# Shaping a minibinder around a tryptophan

A tryptophan sits on a strand of our target, offering a broad aromatic ring among hydrophobic neighbors. The target is a Burkholderiales protein annotated as a phosphatidylserine/phosphatidylglycerophosphate/cardiolipin synthase, possibly just one domain of it.

Target sequence: MSIYVIDGVRINAANDRVTHVRWGQVNPRNNQWANPAGPGIDEVIRAVDAIQGGDEVWTVFPVQGQTVLGPQVTVVVYPGGLEGIETADAANHPGRTMLDLPRI

Starting binder, 84 residues: SIEELKAKALEALRELGRLTAENFEKNGKKKMAEFFAENAESDEIDVTAELQMVPLESPEYSTPEIVEKSREYLSLRAELKALQ

Structure prediction before any mutation:
Amino acid sequence: MSIYVIDGVRINAANDRVTHVRWGQVNPRNNQWANPAGPGIDEVIRAVDAIQGGDEVWTVFPVQGQTVLGPQVTVVVYPGGLEGIETADAANHPGRTMLDLPRI
Amino acid sequence: SIEELKAKALEALRELGRLTAENFEKNGKKKMAEFFAENAESDEIDVTAELQMVPLESPEYSTPEIVEKSREYLSLRAELKALQ
């Protein structure tokens, strides 16, 4: 039923991978975070688990004082079998990658 | 009047939701389609909500009609907020 929305990230020291997300479920009836306290911060593995469990995870970006829908998030596998997340179809969405999100 | 502006904004929000839900359904994004289908049945506009999931910059999930309606809705919402 619900979708998850990421509006911010923490990036590792090497500046190439997401370590944490600021995210939550969104109530479609009022377009507010389902949790009245707002989005939470979780380790990236929680987003990986959500996607692998069949949930949709999407991004939103601030543009000129508006929050606009960005690309869907997908699981990627790094060398050594480590799992992370990146935005889908990066070539179709220039400037809307995980590294372009506001930092936590 | 505020009532007239609210009715226009709500109508724009509902139409945006319908167009967007239909487009996501065509693209196989079932949960997003369901999300926007619920948007299309909204009875109120909360001008204080900061999170607005408008598909203004989602090229594979937006159309010129959806972009135009997104801008219309956001403009009406901003006008309504200024009066409240």

That tryptophan is the target's Trp58. Each mutant alters the binder and is compared with the working design, the best so far. All structures and outcomes are computed, with no experiment to confirm them.

## 1. Lys29Pro

Would Lys29Pro be preferred over the working design?

Prediction: No, it binds less well. Proline in this loop still touches the target's Trp58 but cannot donate lysine's hydrogen bond to Gln72, a plausible cause. The binder's Met32 also loses target Leu69.

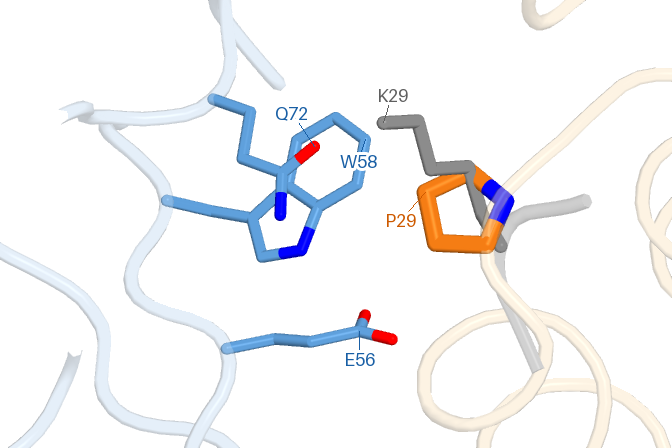
Lys29Pro near Glu56, Trp58 and Gln72, with the old side chain gray, the new one orange and target residues blue. Here and below, any dashes link polar atoms that lie close in one sampled model; the text follows the consensus of the predictions, so the two can differ.

## 2. Val54Ser

Does Val54Ser raise, lower or preserve predicted binding?

Prediction: It lowers it. This loop position keeps its backbone hydrogen bond with the target's Leu69 but stops packing against Val68. Serine may be too small and polar here.

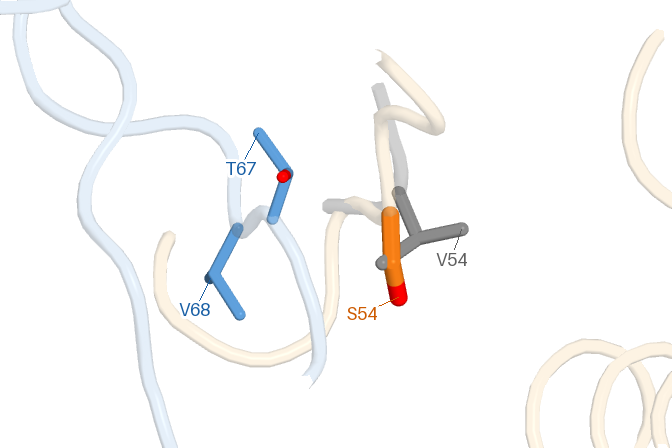
Val54Ser beside target Thr67 and Val68.

## 3. Phe35Leu and Glu57Asp

Is this mutant predicted to bind worse than the working design?

Prediction: No, they are comparable. On helix 2, leucine preserves phenylalanine's contacts with target Ile3, Val26 and Pro28, and adds Asn31. The shorter Asp57 loses target Val68 and the salt bridge to Arg96, which appears dispensable or compensated. Neither mutation is kept.

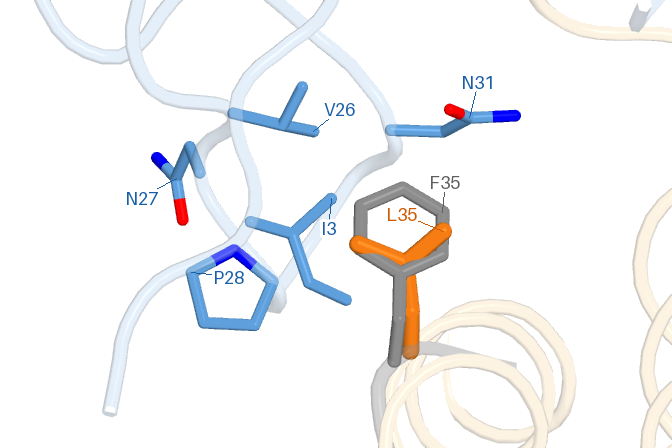
Phe35Leu among target Ile3, Val26 and Pro28.

## 4. Phe24Arg and Met32Asn

What would you expect from Phe24Arg with Met32Asn?

Prediction: Much weaker binding. Phe24 on helix 1 and Met32 on helix 2 both cover the target's Trp58 and Leu69. Arginine makes no stable contact, asparagine retains only Leu69, and the binder shifts. Polar groups probably suit this greasy patch poorly.

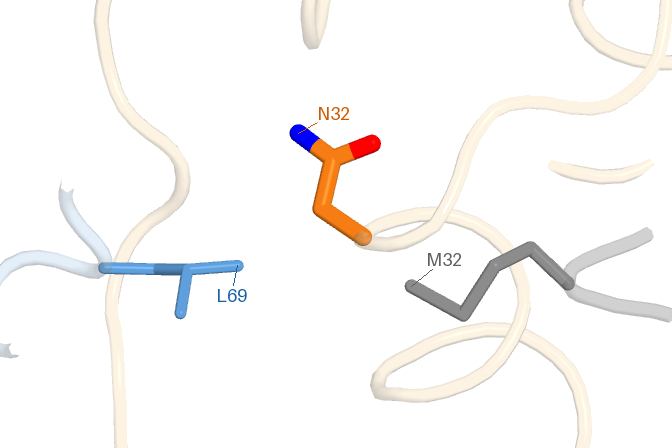
Met32Asn near target Leu69, with the old binder overlaid on the new pose.

## 5. Met32Lys and Leu74Ser

Does this mutant bind less well in the model?

Prediction: Yes, far less well. No reliable bound arrangement emerges, so there are no new contacts to read. Lysine may bring charge into the hydrophobic patch, while serine replaces a helix 3 leucine that rested on target Gln66.

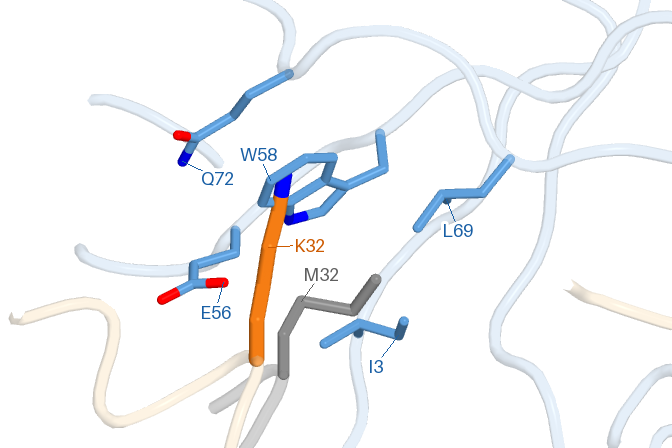
Met32Lys overlaid on the earlier pose, near target Ile3, Trp58 and Leu69.

## 6. Met32Phe and Glu57Asp

Would this pair be favored over the working design?

Prediction: No, it binds much more weakly. Phe32 touches target Ile3 and Trp58 but misses Leu69, and Asp57 again loses its contacts. Since mutant 3 tolerates Asp57, suspicion falls on the rigid ring replacing flexible methionine, though neither mutation is tested alone.

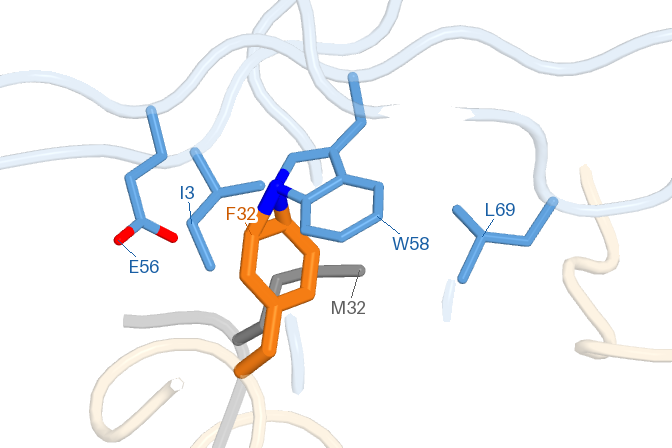
Met32Phe near target Ile3, Trp58 and Leu69.

## 7. Phe24Glu and Met32Tyr

Do these mutations raise, lower or preserve modelled binding?

Prediction: They lower it. Glu24 finds no lasting partner, Tyr32 touches only target Leu69, and the binder moves. As in mutant 4, uncovering Trp58 at these positions seems costly, even with the binder's Phe35 stepping in.

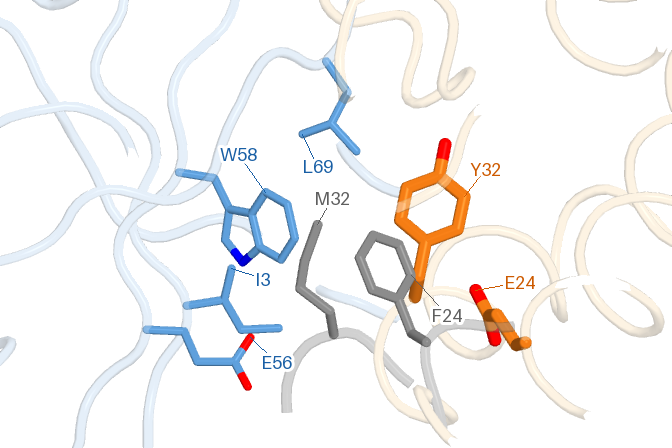
Phe24Glu and Met32Tyr near target Ile3, Trp58 and Leu69.

## 8. Leu51Phe

Is Leu51Phe expected to bind worse?

Prediction: No, it binds better. Leucine in this loop touches the target's Val26, Trp33 and Val60. Phenylalanine gives up Val60 but adds Gln32 and Thr67, plus a backbone hydrogen bond to Gln32. The larger ring probably fills the space beside Trp33 more fully. This becomes the working design.

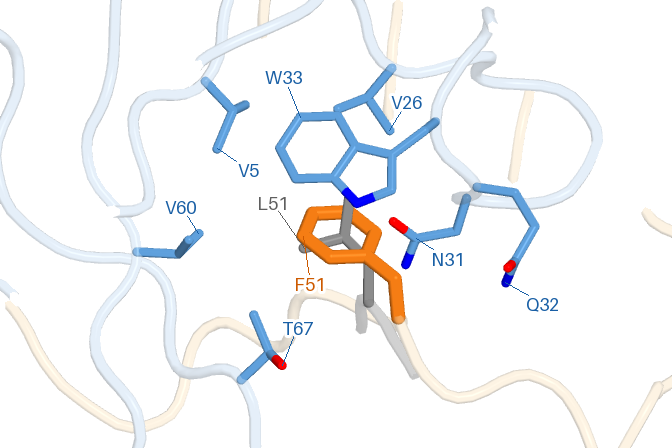
Leu51Phe among target Val26, Gln32, Trp33 and Thr67.

## 9. Gln52Trp and Met53Leu

What should we expect from these neighboring loop mutations?

Prediction: Weaker binding. Trp52 trades hydrogen bonds to the target's Asn30 and Asn31 backbone for packing and a backbone bond at Thr67. Leu53 only grazes target Val5, Val60 and Leu69, where methionine packs, perhaps for lack of reach. Either change could be responsible.

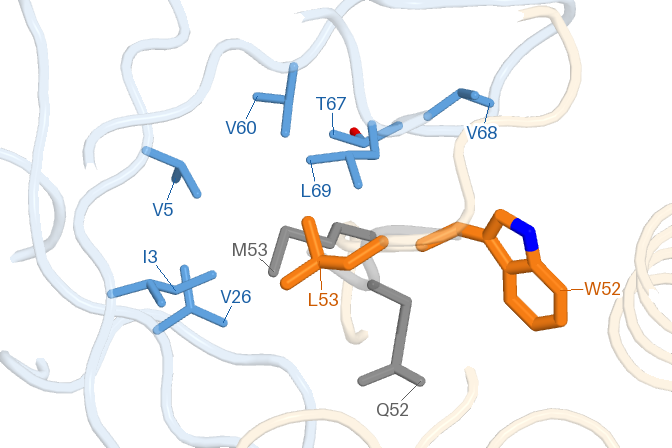
Gln52Trp and Met53Leu near target Val5, Val60, Thr67 and Leu69.

## 10. Phe35Gln and Ala49Tyr

Does the model have this mutant binding less well?

Prediction: Yes, by a wide margin. Gln35 hydrogen-bonds to target Asn27 and Asn31 but abandons Ile3 and Val26, while Tyr49 in the loop gains packing on Gln32 and Trp33. Given leucine's earlier tolerance, position 35 may need a hydrophobe, although tyrosine could share the blame.

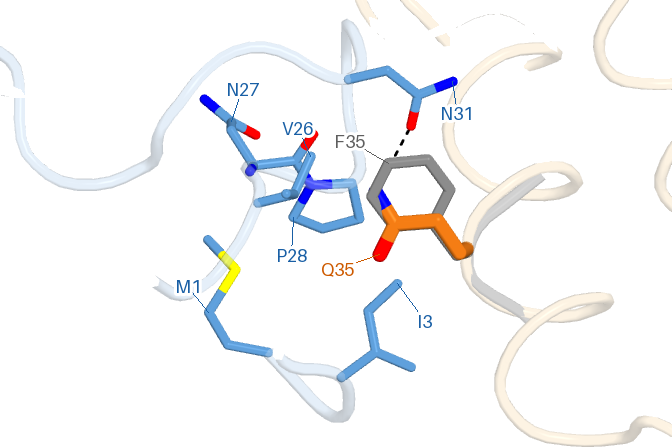
Phe35Gln near target Ile3, Val26, Asn27 and Asn31.

## 11. Val54Ile and Tyr61His

Would this mutant be preferred for engaging the target?

Prediction: Yes, it binds better. Ile54 keeps valine's backbone hydrogen bonds with target Thr67 and Leu69. In the same loop, His61 leaves tyrosine's place against Trp58, packs on Leu69 and Gly70, and hydrogen-bonds to the Leu69 backbone. That bond may help, but the mutations are not separated. Both join the working design.

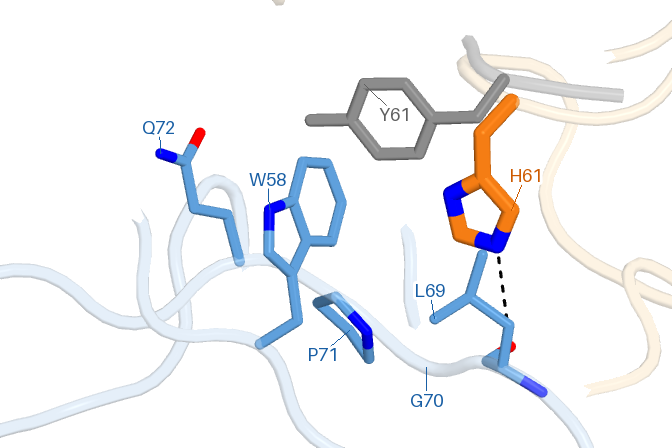
Tyr61His near target Trp58, Leu69 and Gly70.

## 12. Phe24Glu and Glu60Met

Does this pair raise, lower or preserve predicted binding?

Prediction: It lowers it sharply. Met60 removes a loop charge close to the target's like-charged Asp89, but forfeits a hydrogen bond to His93. Glu24 lets go of target Trp58 and Leu69, and the binder shifts, echoing earlier mutants that lack Phe24.

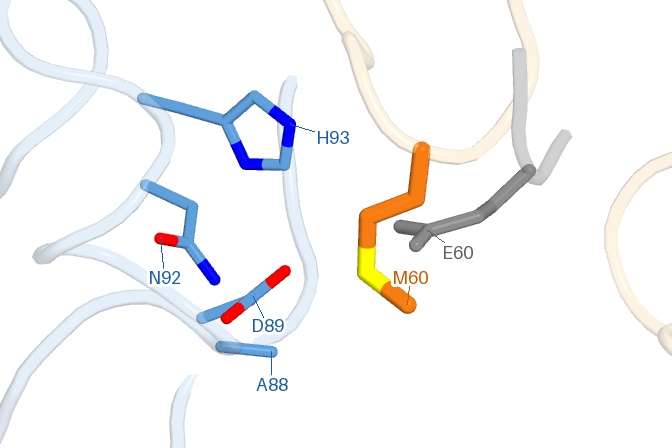
Glu60Met near target Asp89 and His93.

## 13. Asn39Ala

Is Asn39Ala worse in the model?

Prediction: Yes, it is worse. Asn39 on helix 2 hydrogen-bonds to the target's Pro28 backbone through both its side chain and its own backbone. Alanine merely brushes Pro28, suggesting that asparagine helps anchor the helix.

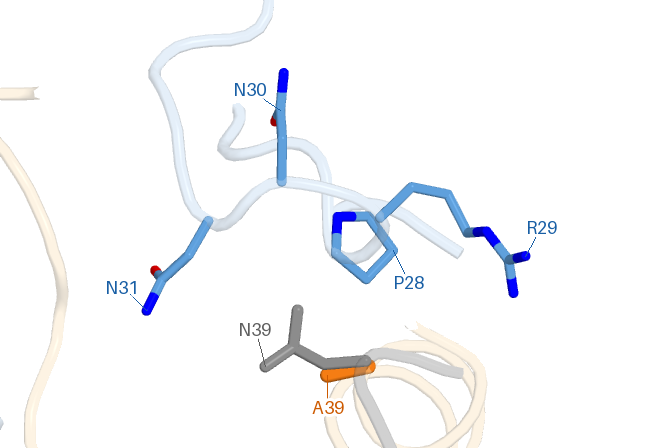
Asn39Ala beside target Pro28 and Arg29.

## 14. Phe36Glu and Ser58Pro

What would you expect from Phe36Glu with Ser58Pro?

Prediction: Much weaker binding, with no dependable pose. Phe36 on helix 2 hardly touches target Leu69, and Ser58 in the loop hardly touches His93, so contacts do not explain the drop. The binder's own shape may be disturbed.

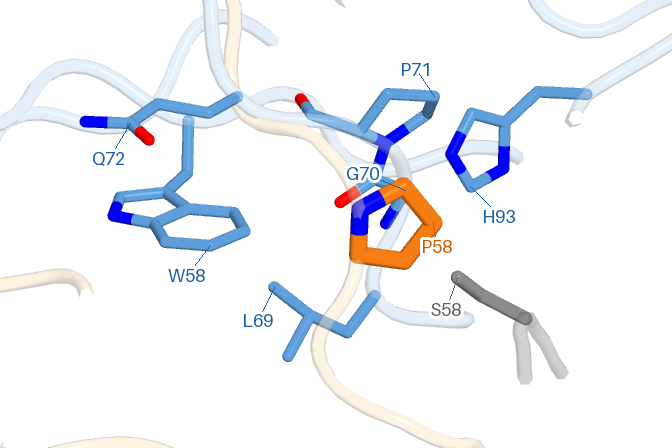
Ser58Pro overlaid on the earlier pose, near target Leu69, Gly70 and His93.

## 15. Lys29Thr

Is Lys29Thr predicted to bind less well?

Prediction: Yes, far less well. Threonine hydrogen-bonds to target Glu56 but loses Trp58 and Gln72, and the binder's Lys31 and Met32 lose their backbone bonds to Glu56. Like proline, it apparently lacks lysine's reach.

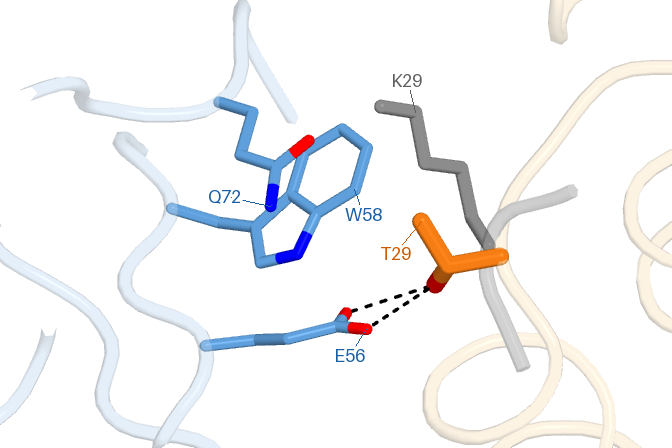
Lys29Thr near target Glu56, Trp58 and Gln72.

## 16. Glu50Gln and Ile54Thr

Would this mutant be favored over the working design?

Prediction: No, it binds much more weakly. Gln50 exchanges a glancing contact with target Thr67 for hydrogen bonds along Asn31, Gln32 and Trp33. Thr54 keeps its backbone bond with target Leu69 but loses Thr67, and the binder's Phe35 and Asn39 shed contacts. The loop's rearrangement may cost more than it gains.

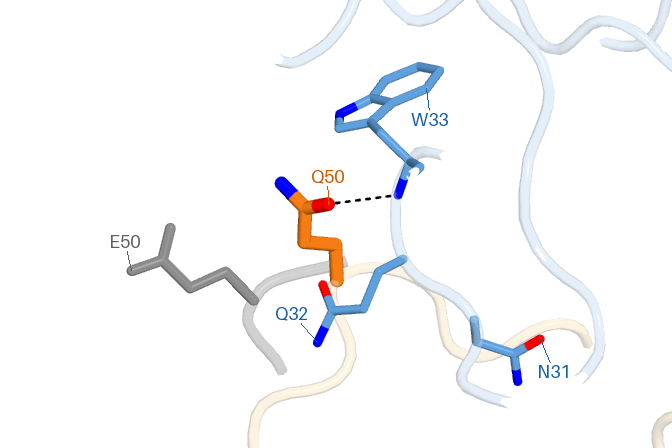
Glu50Gln beside target Asn31, Gln32 and Trp33.

## What this target wants

The best design is mutant 11, carrying Leu51Phe, Val54Ile and Tyr61His. It is predicted to bind far better than the start, with a confidently modelled interface.

Final binder: SIEELKAKALEALRELGRLTAENFEKNGKKKMAEFFAENAESDEIDVTAEFQMIPLESPEHSTPEIVEKSREYLSLRAELKALQ

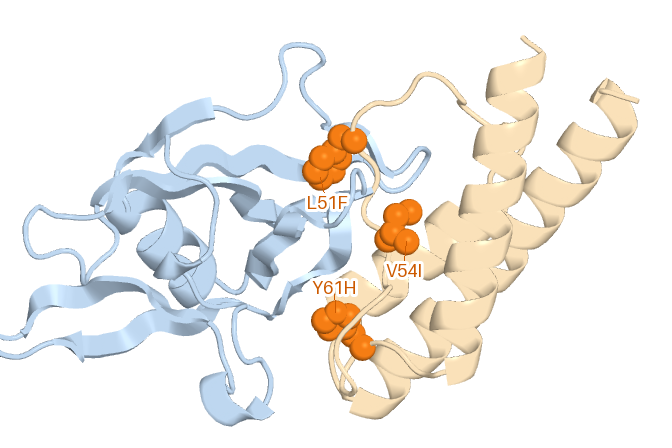
The final complex, with the target pale blue, the binder pale orange and side chains that differ from the start as orange spheres.

The predictions favor hydrophobic cover for the target's Trp58, Leu69, Ile3 and Val26, supplied by Phe24, Met32 and phenylalanine or perhaps leucine at binder position 35. In the loop, they favor Phe51 against target Trp33, flexible Met53, and a branched hydrophobe at 54 whose backbone pairs with target Thr67 and Leu69. Much of this evidence comes from paired mutations.

Around that core, they favor well-placed hydrogen bonds: Lys29 to target Gln72, Asn39 to the Pro28 backbone, and possibly His61 to the Leu69 backbone.

They disfavor polar or charged replacements at binder positions 24, 32, 35 and 54, aromatic rings at 32, and shorter side chains at 29 and 39. New hydrogen bonds are no guarantee of a better prediction when established packing is lost.